# Designing a nanobody against an HxlR-type domain, one swap at a time

The target is an HTH hxlR-type domain-containing protein from Actinomycetes.

Target sequence: MAGACPSRAVLEHVTSKWGSLTLTALSSEPARFGELRRTIGGISEKMLSQTLKSLESDGLVDRRVQSTTPLHVDYALTPSGQTVAQAVRTLVLAVYDVMPEVLKVADSA

Starting nanobody sequence: QVQLVESGGGSVQAGGSLRLSCAASGQIFPNYIFGWFRQAPGKEREGVAALVPRDGKTYYADSVKGRFTVSLDNAKNTVYLQMNSLKPEDTALYYCAAGLLLALLLAGGDDNAYWGQGTQVTVSA

Predicted complex (target, then binder):
Amino acid sequence: MAGACPSRAVLEHVTSKWGSLTLTALSSEPARFGELRRTIGGISEKMLSQTLKSLESDGLVDRRVQSTTPLHVDYALTPSGQTVAQAVRTLVLAVYDVMPEVLKVADSA
Amino acid sequence: QVQLVESGGGSVQAGGSLRLSCAASGQIFPNYIFGWFRQAPGKEREGVAALVPRDGKTYYADSVKGRFTVSLDNAKNTVYLQMNSLKPEDTALYYCAAGLLLALLLAGGDDNAYWGQGTQVTVSA
Repeated sequence: MAGACPSRAVLEHVTSKWGSLTLTALSSEPARFGELRRTIGGISEKMLSQTLKSLESDGLVDRRVQSTTPLHVDYALTPSGQTVAQAVRTLVLAVYDVMPEVLKVADSA
Repeated sequence: QVQLVESGGGSVQAGGSLRLSCAASGQIFPNYIFGWFRQAPGKEREGVAALVPRDGKTYYADSVKGRFTVSLDNAKNTVYLQMNSLKPEDTALYYCAAGLLLALLLAGGDDNAYWGQGTQVTVSA
């Protein structure tokens, strides 16, 4: 079963700039589209829409219709999405822990 | 929707201390982190310190470690940078920034963060 999932594609989605930012933004609470744009900062409507559709297709984000009059839609992490978001956060914190050494290497000729 | 206003900059002699403040207002999300960056004339902007409130973690550039301390007053939504044992090399325009974890830190920041206008710190010999 594991080999039938497009795990490489999912890995690429969740480690991408916008994928990781979107997962991180949703990790504390559900959010509406406009709230996500403001939380992430600098993301276009097109890019956020594409990112959310990708993560939804991966089963990591749910698009939830909260009401229809007026229309209220929000996005939330699924249980799998919460698992992946925590792993992404851990990875990013590890990178920040090592950045001083990385910068020393980059400055070395 | 986040506004950051830095204050507390000024001129000081080498060995002195300054405390910078960054008042944050607007919609501040639980997963935001805060950072201090600086840019000296003719140099690229560099990360100085960061604070990750959710995890209680702080990060410092090697050049300021042991001399600078970043902290947060949640009641006032204000981030501080205590700068001790200042050197002429610390002279720069200091910026406060806020954003999600991946968007910031120690390597000069990212467009995906909110930035203040900066406050000047000048350290004379």

The structures and binding effects described here are all computed estimates, not measurements, and only experiments could confirm them.

## 1. D55S

What happens when the acidic side chain at position 55, in the binder's CDR2 loop, becomes a small polar one? (Numbers run sequentially along each chain.)

Prediction: the D55S swap is predicted to impair binding. In the parent sequence, the binder's D55 forms a salt bridge with the target's R89. Serine has no charge to offer that arginine, which is the likely reason for the loss. The mutant's own placement is too uncertain to say what S55 touches instead. The parent sequence stays as it was.

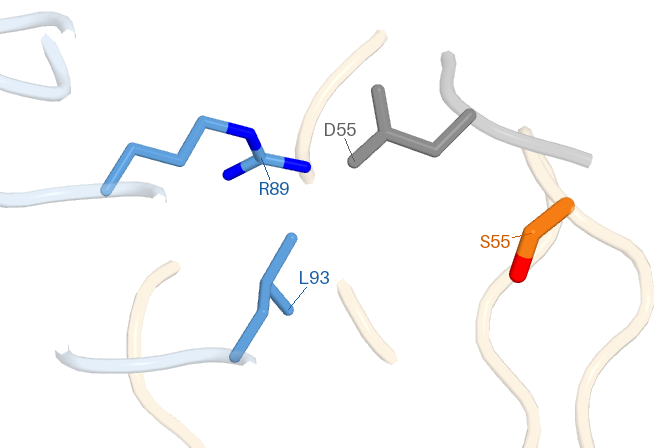
Close-up of D55S, with the old side chain in gray, the new one in orange and the target's R89 and L93 in blue. The close-ups each come from a single predicted structure, whose polar contacts are dashed; the text goes by what most predictions agree on, which may be fewer bonds.

## 2. F29L

Can leucine replace the aromatic ring at position 29 in CDR1?

Prediction: the modelled interface deteriorates with F29L. The binder's F29 rests against the target's T39 in the parent sequence. Leucine is also hydrophobic, but it has a different shape and no ring. No reliable pose emerges for the mutant, and one contact with T39 is too little to explain the result. F29 is kept.

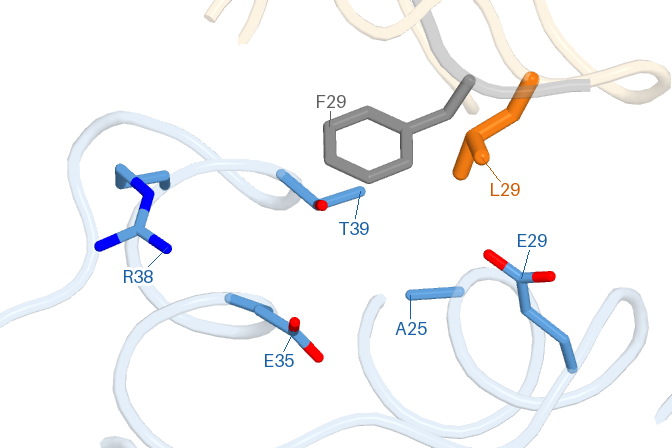
Close-up of F29L, with the target's A25, E29, E35, R38 and T39.

## 3. L102H

Does a polar, ring-bearing histidine suit position 102 in the long CDR3 loop better than leucine?

Prediction: predicted binding is essentially unchanged. L102 only grazes the target's Y96 in the parent sequence. H102 does more: it hydrogen-bonds to the target's S20 and lies against S20, L21 and V92, while the neighboring L101 gains contact with R89. These additions bring no predicted benefit, and the contacts don't show why. L102 remains in the parent sequence.

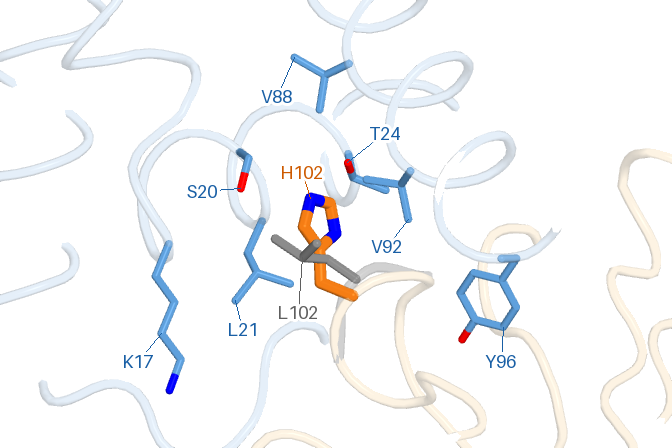
Close-up of L102H, with the target's K17, S20, L21, T24, V88, V92 and Y96.

## 4. L100F

Would a larger hydrophobic side chain fill the site better at position 100 in CDR3?

Prediction: the predicted effect of L100F is negative. The binder's L100 nestles among the target's L21, A25, T39 and I40, a mostly hydrophobic patch. Phenylalanine is hydrophobic too, but bulkier, so a poorer fit in this spot is a reasonable inference. The model gives no dependable position for the new ring, so that remains tentative. L100 stays.

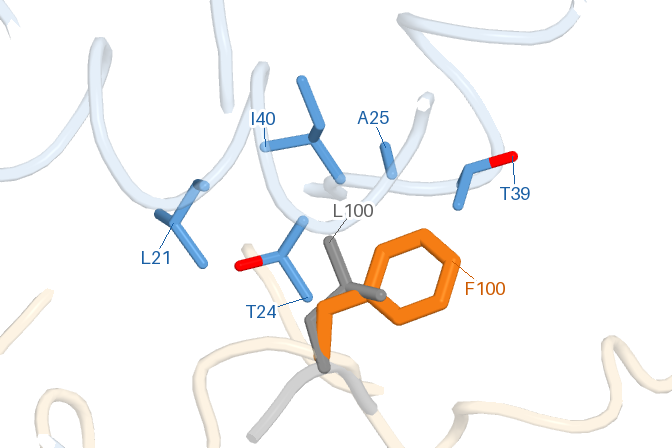
Close-up of L100F laid onto the earlier design's pose, with the target's L21, T24, A25, T39 and I40.

## 5. Y59G/N112T

What if two polar-capable side chains are trimmed together, Y59 in CDR2 to glycine and N112 in CDR3 to threonine?

Prediction: the double mutant is predicted to bind less well. In the parent sequence, the binder's Y59 sits against the target's Y96 and D97. N112 hydrogen-bonds to K17 and to the backbone of G41, and also touches W18. Glycine has no side chain with which to replace tyrosine's contacts, a plausible part of the loss. The pose is unclear, though, and the pair cannot show how much each swap contributes. Neither is carried forward.

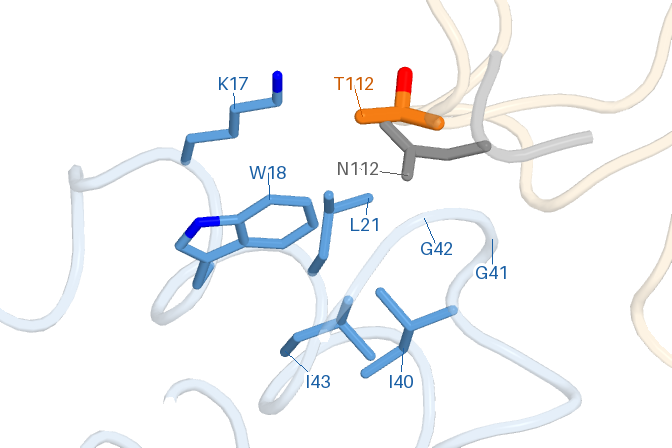
Close-up of N112T, with the target's K17, W18, L21, I40, G41, G42 and I43.

## 6. D55K/A103P

Can position 55 in CDR2 carry a positive charge while A103 in CDR3 becomes proline?

Prediction: predicted binding is reduced. The parent sequence has D55 in a salt bridge with the target's R89, and A103 just brushing Y96. Lysine would set a positive charge near the positive R89, so repulsion is a likely contributor. Proline also stiffens the loop, and the two effects cannot be separated here. With the mutant's pose unresolved, its new contacts are unknown. D55 and A103 both remain.

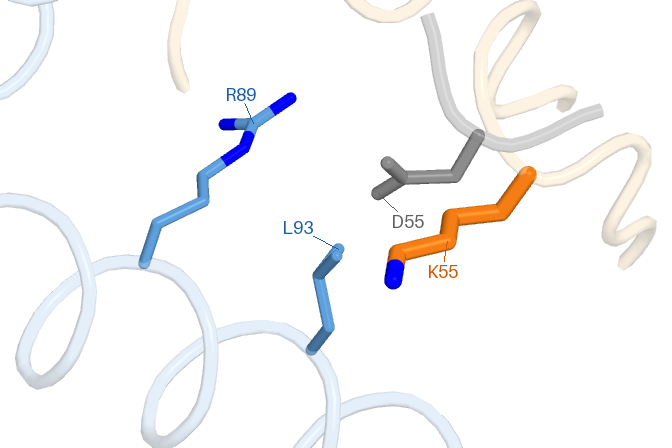
Close-up of D55K, with the target's R89 and L93.

## 7. Y59V

Is a smaller, purely hydrophobic side chain enough at position 59 in CDR2?

Prediction: the modelled interface deteriorates with Y59V, this time with no second swap to share the blame. The binder's Y59 lies against the target's Y96 and D97. Valine is smaller and lacks both the aromatic ring and the hydroxyl, so it probably covers this surface less well. The model cannot place the mutant with confidence, so the lost contacts are inferred, not seen. Y59 is retained.

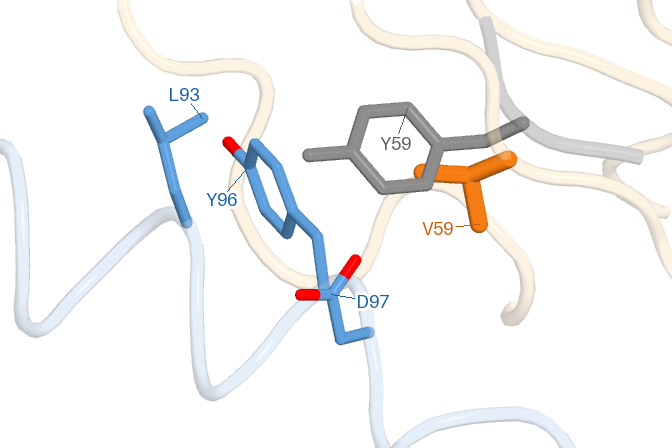
Close-up of Y59V, with the target's L93, Y96 and D97.

## 8. L100H

Does position 100 in CDR3 accept a polar ring?

Prediction: L100H is predicted to impair binding severely. The parent's L100 is in contact with the target's L21, A25, T39 and I40. Histidine is more polar than leucine, which likely makes it a poor match for the hydrophobic members of that group. Its actual location in the mutant is uncertain. The parent sequence keeps L100.

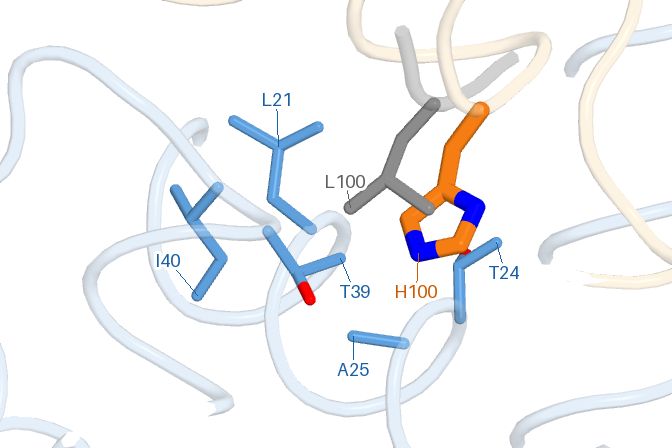
Close-up of L100H, with the target's L21, T24, A25, T39 and I40.

## 9. R54L

R54 in CDR2 sits close to a target residue of the same charge. Does replacing it with neutral leucine help?

Prediction: no, predicted binding is reduced. The binder's R54 does lie near the target's R89, with like charges close together, but it also rests against that residue and hydrogen-bonds to S27. Leucine's side chain cannot hydrogen-bond, so the loss of the S27 link may outweigh any relief from repulsion. The mutant's pose is not clear enough to check. R54 remains.

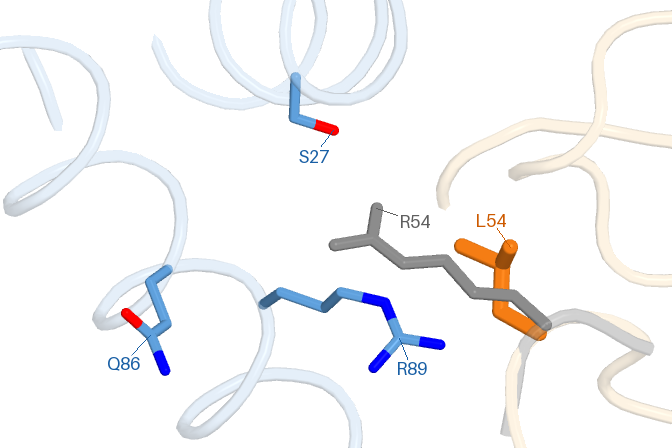
Close-up of R54L, with the target's S27, Q86 and R89.

## 10. L101R

Can position 101 in CDR3 take a long, positively charged side chain?

Prediction: the predicted effect is strongly negative. In the parent sequence, the binder's L101 sits against the target's V92, a hydrophobic residue. A charged arginine is a poor chemical partner for valine, which is the simplest explanation available. No trustworthy arrangement is found for R101, so whether it meets other target residues is unknown. L101 stays in place.

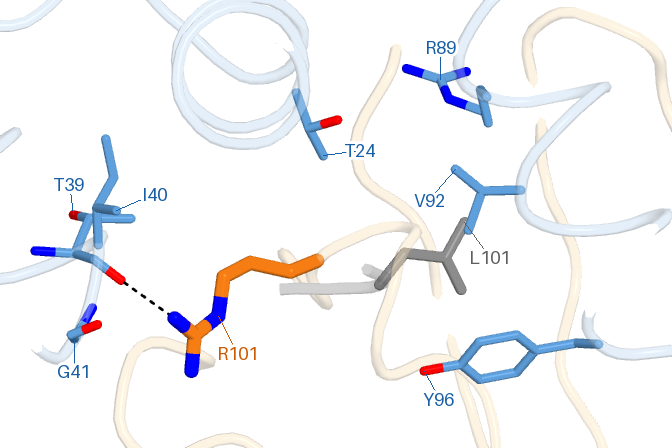
Close-up of L101R, with the target's T24, T39, I40, G41, R89, V92 and Y96.

## 11. D55L

Could a hydrophobic side chain at position 55 in CDR2 make up for the missing charge?

Prediction: D55L is predicted to impair binding. The binder's D55 pairs with the target's R89 through a salt bridge, and leucine cannot. As with serine at this position, losing the negative charge is the likely cause. The mutant's contacts cannot be read reliably, so any compensating hydrophobic contact is unconfirmed. D55 is kept.

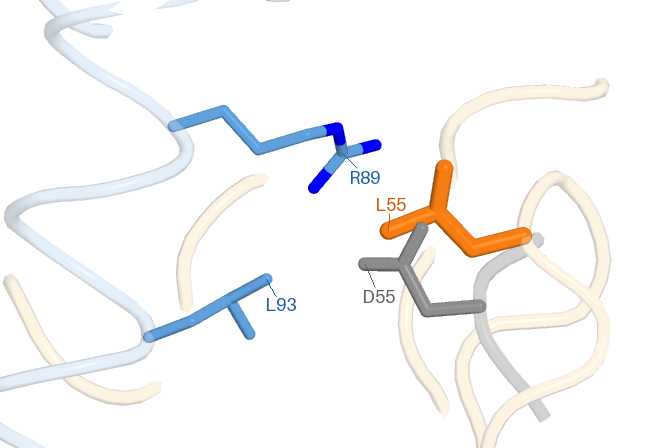
Close-up of D55L, with the target's R89 and L93.

## 12. D55E/L101G

What if position 55 in CDR2 keeps its negative charge on a longer side chain, while L101 in CDR3 is cut back to glycine?

Prediction: predicted binding is improved. E55 keeps the salt bridge with the target's R89 and also rests against R89 and L93. G101 gives up the contact with V92 and only skims L21. Elsewhere, N31's backbone gains a hydrogen bond to R89 and R54 gains one to Q86, while N112 loses its hydrogen bonds to K17 and the backbone of G41. Glutamate's extra length may help it reach L93, but the gain belongs to the pair. E55 and G101 join the parent sequence.

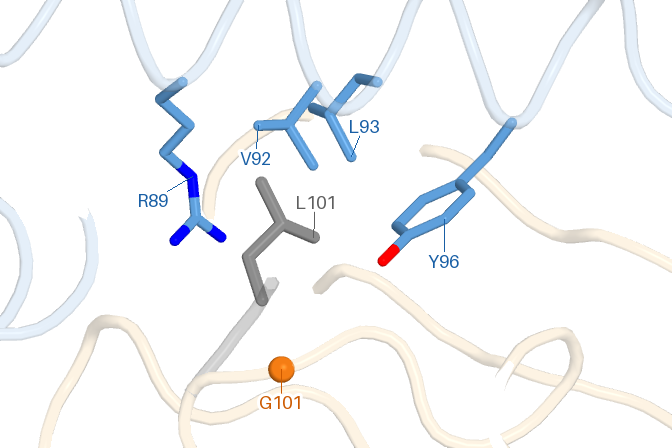
Close-up of L101G, with the target's R89, V92, L93 and Y96.

## 13. L105F

Does an aromatic ring suit position 105 in CDR3 better than leucine?

Prediction: the modelled interface improves. L105 touches the target's Y96, whereas F105 lies against M99, P100 and L103. The larger hydrophobic side chain plausibly covers more of this hydrophobic surface. There is a cost, since the binder's Y59 loses a hydrogen bond to D97, but the overall prediction still favors the swap. F105 enters the parent sequence.

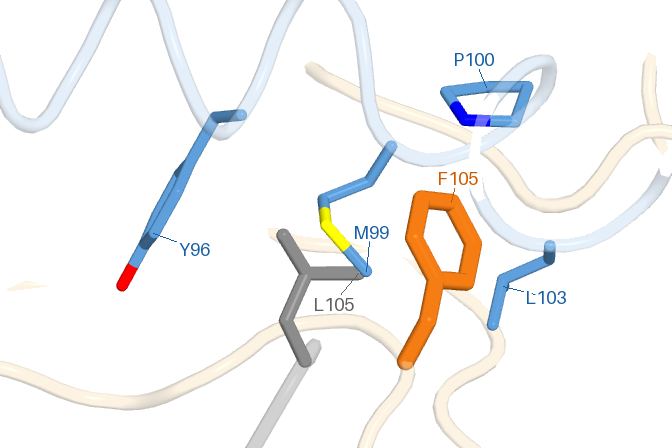
Close-up of L105F, with the target's Y96, M99, P100 and L103.

## 14. L100F/F105V

Can the CDR3 ring be moved, with phenylalanine at position 100 and a smaller valine at 105?

Prediction: the double mutant is predicted to bind far less well. F100 meets the target's T24, A25 and T39 but no longer L21 or I40. V105 touches Y96 and gives up M99, P100 and L103. The binder's Q27 and F29 gain contacts with E29, and N31 gains a hydrogen bond to S28, but Y32 loses its contacts with T39 and R54 its hydrogen bond to S27. Lost hydrophobic contact at both positions may contribute, though their shares are unknown. L100 and F105 stay.

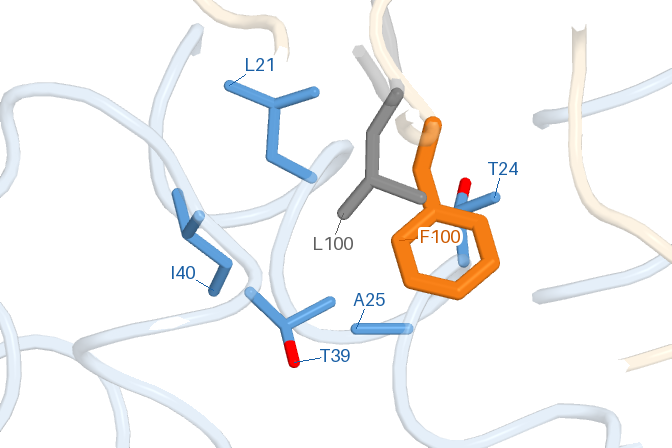
Close-up of L100F, with the target's L21, T24, A25, T39 and I40.

## 15. R54K

Is positive charge alone enough at position 54 in CDR2?

Prediction: R54K is predicted to impair binding. In the parent sequence, the binder's R54 hydrogen-bonds to the target's S27 and Q86, close to the like-charged R89. K54 keeps the charge but only just reaches S27 and R89, and both hydrogen bonds are gone. Their loss is the likely reason, and a new contact between L100 and T24 does not make up for it. R54 remains.

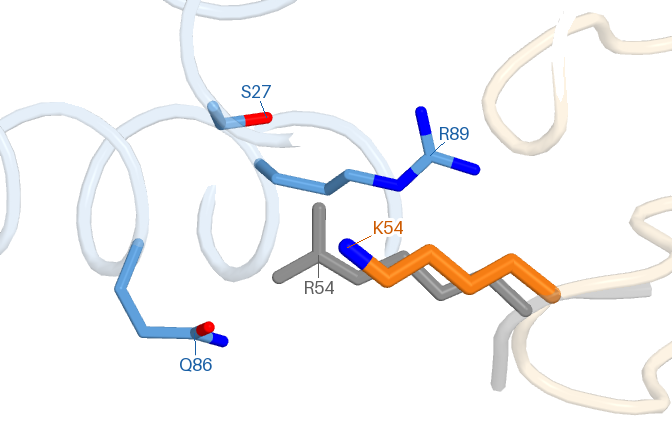
Close-up of R54K, with the target's S27, Q86 and R89.

## 16. F29S

What does a small polar side chain do at position 29 in CDR1?

Prediction: the predicted effect is positive. F29's contact with the target's T39 shrinks to a light touch from S29. Meanwhile the binder's nearby Q27 gains hydrogen bonds to R38, T39 and the backbone of E35. Those new bonds may account for the improvement, perhaps because the smaller serine leaves Q27 more room. S29 is carried forward.

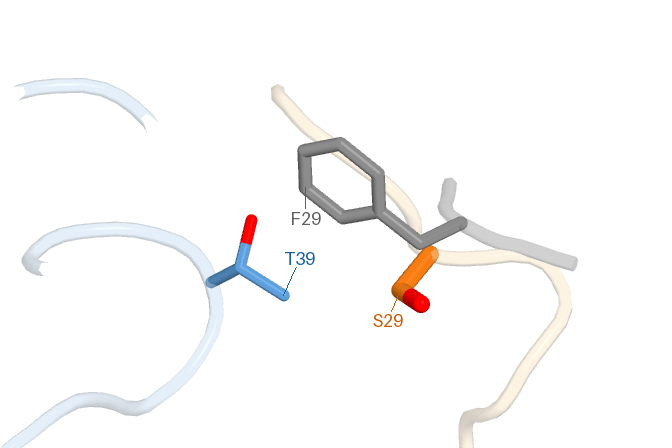
Close-up of F29S, with the target's T39.

## 17. R54A/E55Q

Can CDR2 do without both of its neighboring charges, with alanine at 54 and glutamine at 55?

Prediction: the modelled interface deteriorates. A54 makes no lasting contact, so the parent's hydrogen bonds from R54 to the target's S27 and Q86 disappear. Q55 still touches L93 but loses the salt bridge with R89. N31 also loses a hydrogen bond to S28, while D110 gains a salt bridge with K17. The lost polar and charged links plausibly outweigh that gain, though the pair does not show which matters more. R54 and E55 are both kept.

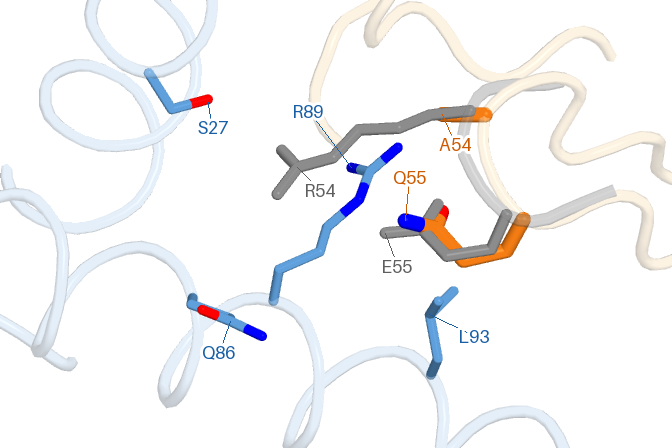
Close-up of R54A and E55Q, with the target's S27, Q86, R89 and L93.

## 18. A103S/L104M

What do a small hydroxyl at position 103 and a flexible methionine at 104 do in CDR3?

Prediction: the double mutant is predicted to improve binding. A103 hardly meets the target's Y96, while S103 rests against it. L104's backbone hydrogen bond to Y96 is lost, and M104 has no stable contact of its own. Serine's slightly larger side chain may help at Y96, but the two swaps were never separated. Both enter the parent sequence.

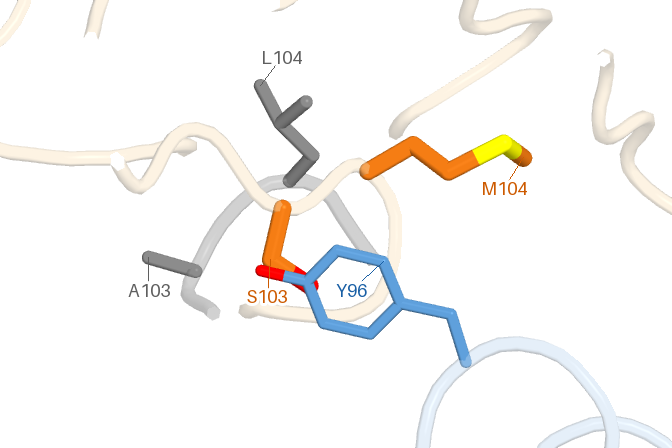
Close-up of A103S and L104M, with the target's Y96.

## The overall best

The last mutant is the best design overall, with predicted binding far better than the start. It combines F29S, D55E, L101G, A103S, L104M and L105F.

Final nanobody sequence: QVQLVESGGGSVQAGGSLRLSCAASGQISPNYIFGWFRQAPGKEREGVAALVPREGKTYYADSVKGRFTVSLDNAKNTVYLQMNSLKPEDTALYYCAAGLGLSMFLAGGDDNAYWGQGTQVTVSA

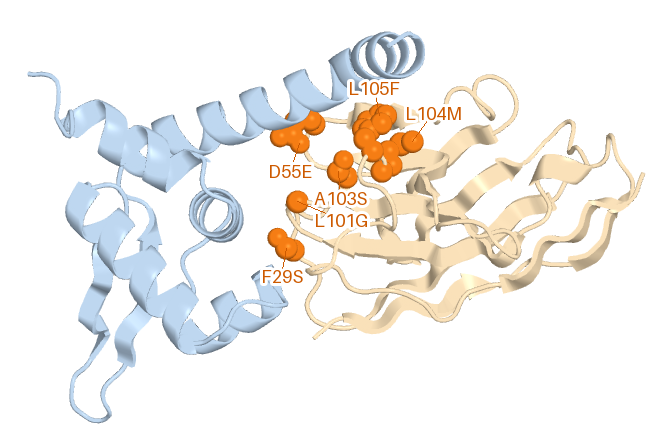
The whole final complex, with the target in pale blue, the binder in pale orange and the side chains that differ from the start as orange spheres.

## What this target wants from a binder

The predictions favor a negative charge at binder position 55, facing the target's R89. Every neutral or positive replacement scores worse, though some came with a second swap. Glutamate looks best, with the caveat that it arrived alongside L101G. Next door, the predictions favor arginine at 54: leucine and lysine each fail alone, so neither bulk nor charge seems to replace its hydrogen bonds to S27 and Q86.

At position 100, they favor leucine against L21, A25, T39 and I40, and advise against histidine or phenylalanine. Position 59 calls for tyrosine beside Y96 and D97, since valine alone is predicted to weaken binding. Position 105 favors phenylalanine near Y96, M99 and P100.

Some positions call for less. Arginine at 101 is best avoided, while glycine is tolerated, at least together with D55E. Serine at 29 is favored in the later parent sequence, although leucine did poorly in the starting one, so a hydrophobic side chain is not essential there. Serine at 103 looks promising beside Y96, but its benefit is not separated from that of L104M. More contacts do not guarantee a better prediction either, as L102H shows.